A binder at this site must cover nonpolar side chains while also accommodating exposed backbone groups and acidic residues, which give up water reluctantly unless offered hydrogen bonds. The target is a DUF3718 domain-containing protein from Gammaproteobacteria, and the binder is a nanobody. All structures and outcomes here are computed, and none is measured.

Target sequence: MKFFASILASFLVVMTLSYSPAVKSADVGALLAGICDNVAADNKGRFRKKLKEAGVKLRDIYDGISCGGQNLVRHAIKTGSAKTGAYIVKRMPASHFAGSGDAEWATGNGFADSPIVTAIAER

Starting nanobody: AVQLQASGGGFVQPGGSLRLSCAASGFTSPIFLMGWFRQAPGKEREFVSAILLNGGTAYYADSVKGRFTISRDNSKNTVYLQMNSLRAEDTATYYCAAYLKFNDYNPDELDYWGQGTQVTVSS

This is the structural model for those sequences.
């Protein structure tokens, strides 16, 4: 009798923990899903296609996207995504990079030779 | 404390209109996206509409396109949902939500939810 009561309480706790998370996040995530992976794969075509399908300009969404704690250009630098990273640099306003700390971050993290760092400097 | 305050719900006849408001307060960082979800009794919560606070690009569930319009006032950190041509199936509790950043690798990380406002469409 007492052992069955303990098992039932454990099932109830598990069911309540799974109740909330998927629906809300999946619906909003579908708007921009896969952006970070397209950058990491250096897939400029899919990256551009995703922005077009979402109907957004890169400059309008850039500050709102995080790739494991990194902004898009730092994510591209970290993953060696030279084509997509150069595209990101070209499509953002030049003033975005002034004082952003992105080139300094790259140098401090061992990415000083990245062609994306060169692209930032040429803006 | 971060708060999302939803208001503007009520009773309305089919074909009628309502305007919901969601005011954000206590945020220390810019809000990336705000949106509306709804839940009818016995159903899962579903996406209704969202707006990027930069650029103002709006998204709608297919069931509300052409009838609902989302808009924003960034000076007040407030979004509005104009609901026209209301139907019985629009009856639900409407919840406001906000993202500060969309983390593509952890999409649940930055979700904030308000308390709901009731919309009832009945003869």
């Amino acid at each position: 009798m007492k052992f069955f009561a303990s098992i039932l309480a454990s099932f109830l706790v598990v069911m309540t923990l799974s109740y909330s998370p998927a629906v809300k996040s999946a619906d909003v995530g579908a708007l921009l899903a896969g952006i970070c992976d397209n950058v990491a794969a250096d897939n400029k075509g899919r990256f551009r296609k995703k922005l077009k399908e979402a109907g957004v300009k890169l400059r309008d969404i850039y500050d709102g996207i995080s790739c494991g704690g990194q902004n898009l250009v730092r994510h591209a630098i970290k993953t060696g995504s030279a084509k997509t990273g150069a595209y990101i640099v070209k499509r953002m306003p030049a003033s975005h990079f002034a004082g952003s700390g992105d080139a300094e971050w790259a140098t401090g993290n061992g990415f000083a030779d990245s062609p994306i760092v060169t692209a930032i400097a040429e803006r | 404390a971060v708060q999302l305050q939803a208001s503007g719900g009520g009773f309305v006849q089919p074909g009628g209109s309502l305007r919901l408001s969601c005011a954000a307060s206590g945020f220390t960082s810019p809000i990336f996206l705000m949106g509306w979800f709804r839940q009818a009794p016995g159903k899962e919560r579903e996406f209704v509409s969202a707006i990027l606070l930069n650029g103002g690009t709006a998204y709608y569930a297919d069931s509300v396109k052409g009838r609902f319009t989302i808009s924003r006032d960034n000076s007040k950190n407030t979004v509005y949902l104009q609901m026209n041509s209301l139907r019985a199936e629009d009856t639900a509790t409407y919840y406001c939500a906000a993202y500060l950043k969309f983390n593509d690798y952890n999409p649940d990380e930055l979700d904030y939810w308000g308390q709901g406002t009731q919309v009832t469409v009945s003869s």

Numbering is sequential along each chain. Each round makes a change to the incumbent, the best nanobody so far, whose binding loops are called CDR1, CDR2 and CDR3.

## Round 1: N103S

Problem. N103 in CDR3 rests against target S66. What does a smaller polar residue, serine, do here?

Solution. The change is predicted to be severely damaging, and the starting design stays. No reliable pose emerges, so contacts cannot explain the result. Asparagine may help shape the loop.

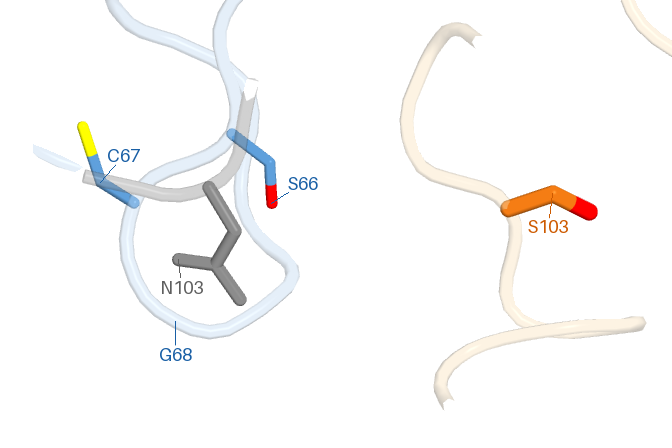
N103S laid onto the earlier pose near target S66, C67 and G68, with the old side chain gray, the new one orange and target residues blue. The close-ups each come from a single predicted structure, whose polar contacts are dashed; the description keeps to bonds found in a majority of the models.

## Round 2: T57Y

Problem. T57 in CDR2 touches target V56. How does the much larger tyrosine fare?

Solution. The modelled interface improves, and T57Y is carried forward. In a shifted pose, Y57 lies against target G55, V56 and D60, hydrogen bonding to D60 and the K57 backbone. Binder N54 gains a hydrogen bond to the target D60 backbone. The ring probably covers more surface while bringing its hydroxyl within reach of polar partners.

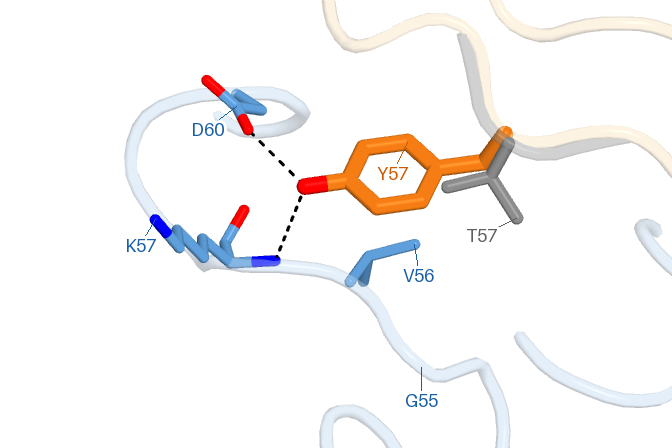
T57Y in the new pose, beside target G55, V56, K57 and D60.

## Round 3: F32V

Problem. F32 in CDR1 sits against target L32, I61 and G64. What follows when it becomes valine?

Solution. Valine is predicted to destabilize the complex greatly and is dropped. The binder cannot be placed with confidence. Although nonpolar, valine is probably too short to fill the space the ring occupies.

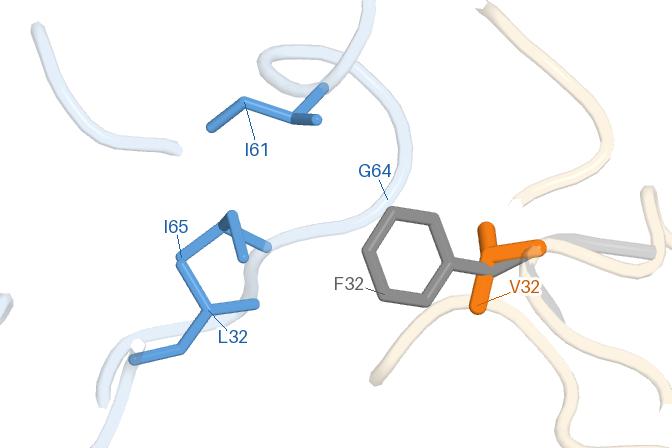
F32V laid onto the earlier pose, with target L32, I61, G64 and I65.

## Round 4: Y57E

Problem. Binder Y57 contacts the target stretch G55 to K57, along with D60. What is the effect of glutamate?

Solution. The predicted effect is negative, so tyrosine stays. The pose shifts and E57 only grazes target A54, G55 and V56, although binder N103 gains a hydrogen bond to the target G68 backbone. Losing tyrosine's packing and hydrogen bonds is the likely cost, perhaps compounded by repulsion from target D60.

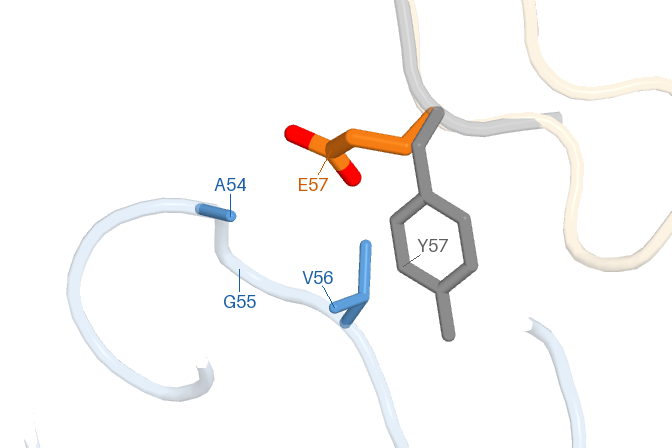
Y57E in the new pose, near target A54, G55 and V56.

## Round 5: F32M

Problem. Binder F32, against target L32, I61 and G64, now becomes methionine. How does a long, flexible side chain compare?

Solution. The modelled interface deteriorates sharply, and F32 remains. Again there is no dependable pose. Taken with valine, this suggests that the patch needs the ring's flat bulk as well as its hydrophobicity.

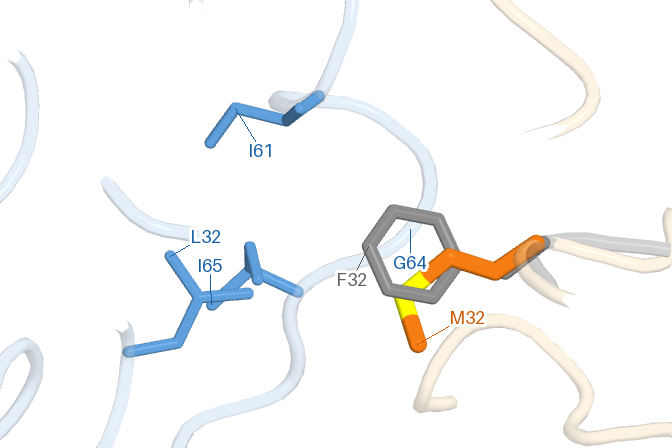
F32M laid onto the earlier pose, with target L32, I61, G64 and I65.

## Round 6: L52K

Problem. In the incumbent, L52 of CDR2 touches target V28. What happens with lysine?

Solution. The predicted effect is strongly negative, and the change is discarded. The model settles on no trustworthy arrangement. Plausibly, lysine's charge would have to shed water among nonpolar target side chains without a compensating partner.

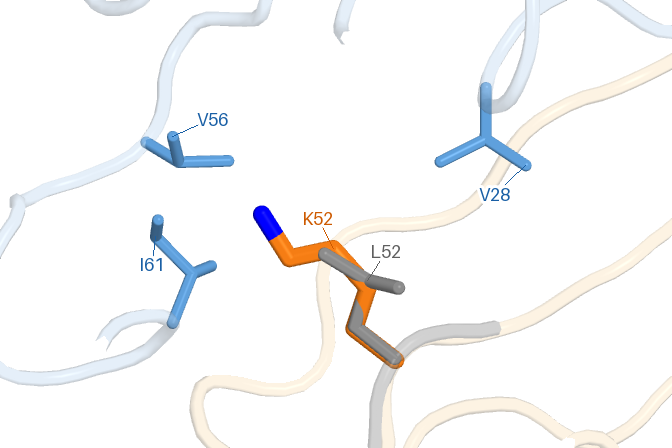
L52K laid onto the earlier pose, among target V28, V56 and I61.

## Round 7: L52I

Problem. The same binder leucine, touching target V28, becomes its isomer isoleucine. How does the complex respond?

Solution. Isoleucine is predicted to stabilize the complex and joins the incumbent. The pose adjusts, and I52 meets target I61 instead. Branching nearer the backbone may fit this nonpolar surface better.

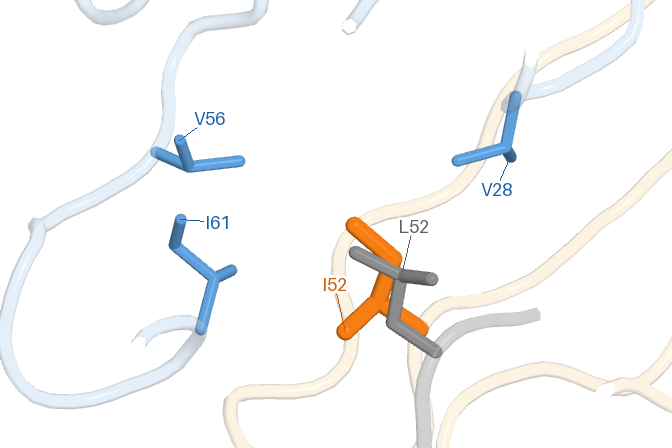
L52I with target V28, V56 and I61.

## Round 8: Y57T

Problem. Binder Y57 still engages target G55, V56, K57 and D60. With I52 present, what does returning to threonine do?

Solution. The return is predicted to be highly damaging, so Y57 is retained. T57 touches target V56 and hydrogen bonds to the G55 backbone, but no longer reaches K57 or D60. Binder D104 also loses its packing against target I35. The new bond apparently cannot replace tyrosine's broader contact.

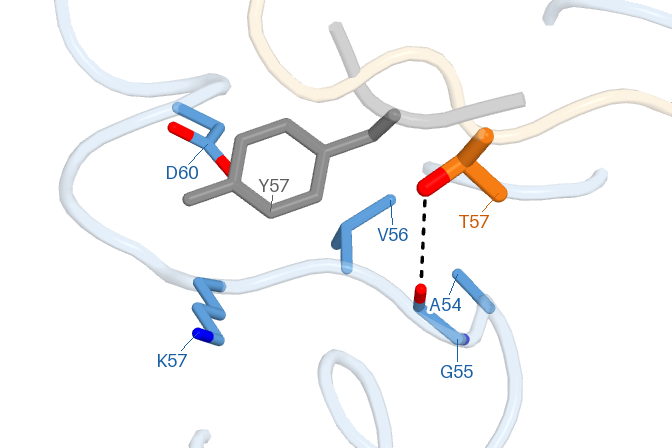
Y57T beside target A54, G55, V56, K57 and D60.

## Round 9: F102E

Problem. F102 in CDR3 nestles against target G29, L32 and I65, and its backbone hydrogen bonds to those of target G64 and S66. How does glutamate fare?

Solution. Glutamate is predicted to destabilize the complex severely, leaving the incumbent in place. No credible pose is found. Putting a carboxylate on this nonpolar patch is probably costly and might also unsettle the backbone pairing.

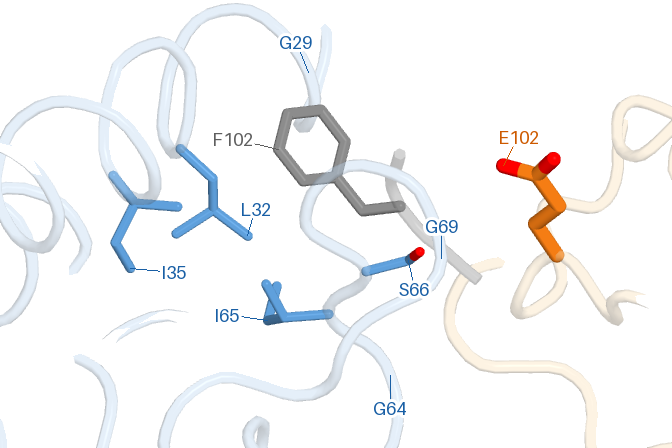
F102E laid onto the earlier pose, with target residues including G29, L32, G64, I65 and S66.

## Round 10: Y57Q

Problem. Binder Y57 covers target G55 and V56 and hydrogen bonds to K57 and D60. What comes of glutamine, which is polar but neutral?

Solution. The modelled interface deteriorates, and tyrosine stays. In a shifted pose, Q57 touches target G55 and V56 without tyrosine's hydrogen bonds, and binder K101 loses its bond to the target D63 backbone. Since a neutral replacement also suffers, charge alone is unlikely to explain round 4.

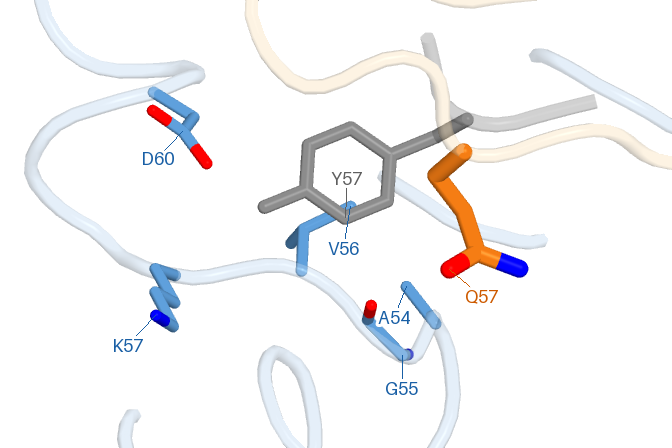
Y57Q beside target A54, G55, V56, K57 and D60.

## Round 11: N54P

Problem. N54 in CDR2 touches target D60 and hydrogen bonds to its backbone. What does proline do?

Solution. Proline is predicted to be tolerated, without advantage, so N54 remains. P54 still touches target D60, but the hydrogen bond disappears, as does the contact between binder I52 and target I61. Either these contribute little or proline's rigidity compensates.

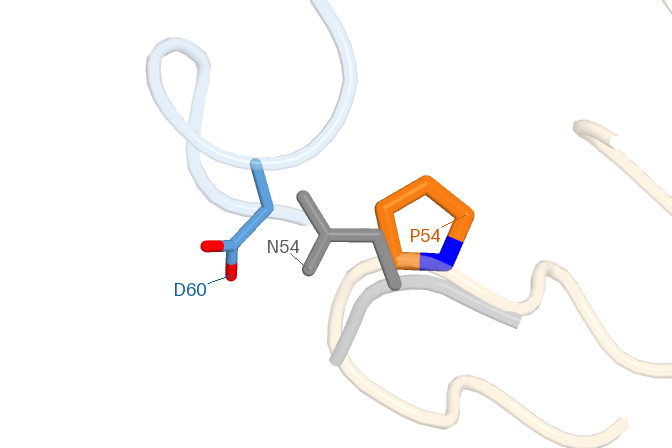
N54P in the new pose, next to target D60.

## Round 12: F102Y

Problem. Binder F102 contacts target G29, L32 and I65 and pairs with the target backbone at G64 and S66. What follows from adding a hydroxyl?

Solution. The predicted effect is neutral, and F102 is kept. The pose shifts, and Y102 retains these interactions except that with target I65. Binder N103 gains contact with target S66 and a hydrogen bond to the G68 backbone, while binder Y105 gains packing against target D37. Preserving the aromatic ring seems sufficient.

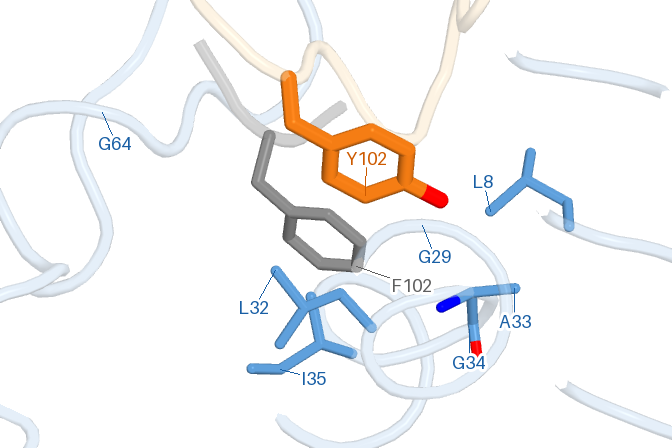
F102Y with target residues including G29, L32, A33 and G64.

## Round 13: L110Y

Problem. L110 in CDR3 has no persistent contact with the target. What is the effect of tyrosine?

Solution. The change is predicted to be advantageous and is carried forward. Y110 merely brushes target V28, but binder P107 now meets target G29 and A33. Binder D104 approaches the like-charged target D37 and loses its I35 packing and S66 backbone pairing, while binder Y105 leaves target C36. These mixed contacts offer no clear explanation, though the loop may settle differently.

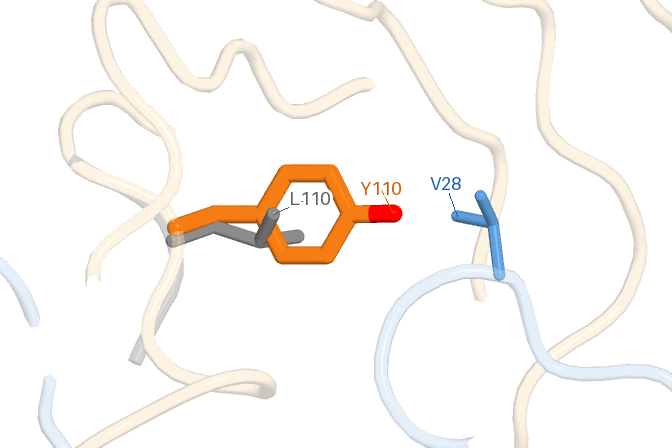
L110Y in the new pose, near target V28.

## Round 14: Y99L

Problem. Y99 in CDR3 also lacks a lasting target contact. How does leucine compare?

Solution. The predicted effect is positive, and Y99L enters the incumbent. L99 makes no consistent contact either. Binder D104 regains backbone pairing with target S66 and leaves the vicinity of D37, and binder Y105 gains target C67. Binder K101 loses its hydrogen bond to target D63, and binder P107 its contact with target A33. The benefit is probably indirect, through loop shape.

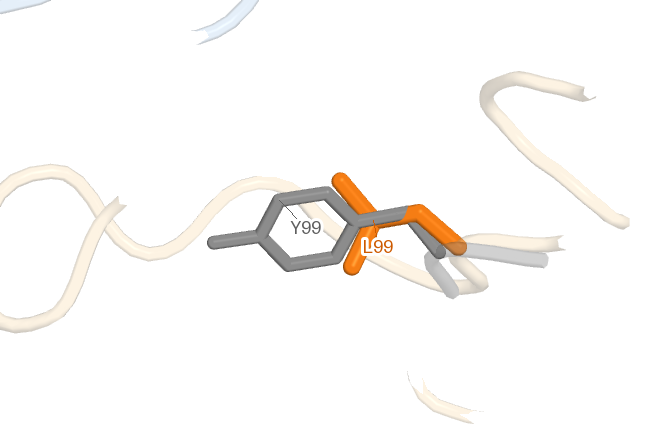
Y99L, with no target residue near enough to be drawn.

## Round 15: Y57T

Problem. Binder Y57 contacts target G55, V56, K57 and D60 as before. How does threonine fare alongside L99 and Y110?

Solution. Threonine is predicted to destabilize the complex, though less than in round 8, and is set aside. T57 touches only target V56. Tyrosine's reach appears to matter in this background too.

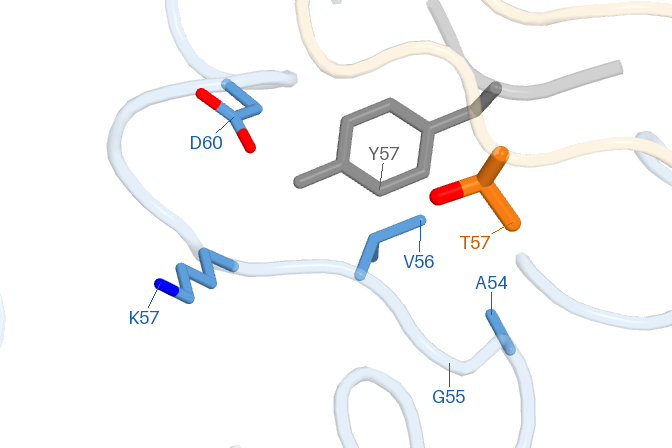
Y57T with target A54, G55, V56, K57 and D60.

## Round 16: Y105L

Problem. Y105 in CDR3 lies against target C36, C67, G68 and H75 and hydrogen bonds to D37 and H75. What happens with leucine?

Solution. Leucine is predicted to be tolerated but no better, so Y105 stays. The pose shifts, leaving L105 touching only target G68. Binder D104 gains contact with target C67 and a bond to the G68 backbone, while losing its A33 contact and G34 bond. Binder F102 loses target I65. Rearrangement may offset the losses, or tyrosine's contacts may be worth less than they appear.

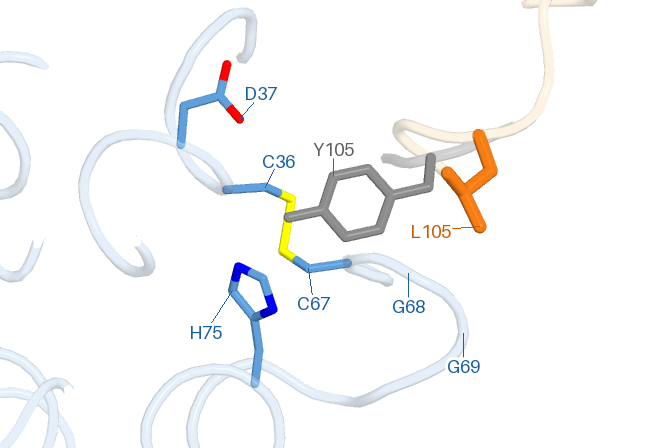
Y105L among target C36, D37, C67, G68, G69 and H75.

## Round 17: D104F

Problem. D104 in CDR3 lies along target A33 to C36, hydrogen bonds to the backbone of G34, I35 and C36, and pairs backbones with S66. What does phenylalanine do?

Solution. The modelled interface deteriorates greatly, and D104 is retained. F104 touches target L32, I35, C36 and I65 but makes none of those hydrogen bonds. Binder F32 and F102 both lose target L32, and F102 also loses target I65. The ring probably removes a polar anchor while crowding its aromatic neighbours.

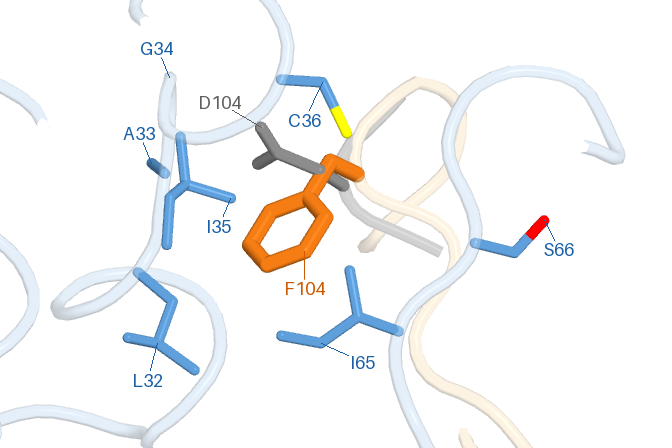
D104F with target L32, A33, G34, I35, C36, I65 and S66.

## What the target wants

The best design carries L52I, T57Y, Y99L and L110Y, which together are predicted to stabilize the complex greatly relative to the start. Its interface is modelled with confidence.

Final nanobody: AVQLQASGGGFVQPGGSLRLSCAASGFTSPIFLMGWFRQAPGKEREFVSAIILNGGYAYYADSVKGRFTISRDNSKNTVYLQMNSLRAEDTATYYCAALLKFNDYNPDEYDYWGQGTQVTVSS

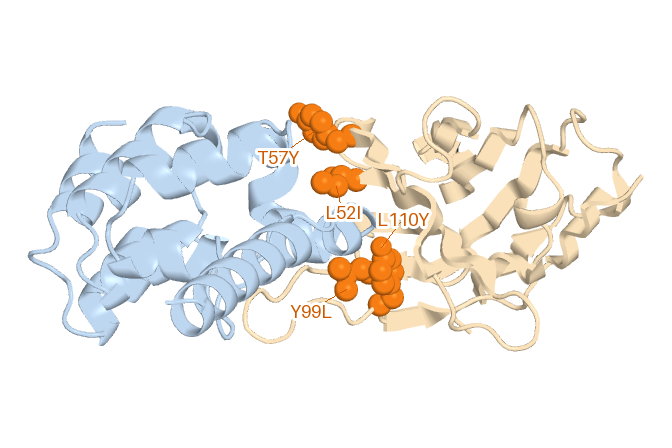
The final complex, with the target pale blue, the binder pale orange and side chains that differ from the start as orange spheres.

The predictions favor aromatic rings around target L32: phenylalanine at binder position 32, and phenylalanine or tyrosine at 102. Beside them they favor aspartate at 104, which suits the target backbone from G34 to C36, and asparagine over serine at 103. In CDR2 they favor isoleucine at 52, against target I61, and tyrosine at 57, which combines packing with hydrogen bonds to target K57 and D60. Binder L99 and Y110 appear to help indirectly, while proline at 54 and leucine at 105 are each tolerated.

The predictions argue against lysine at binder position 52 or glutamate at 102, where the target is nonpolar. They also disfavor giving up the ring at 32 or 57, and putting phenylalanine at 104, where the target backbone offers hydrogen bonds.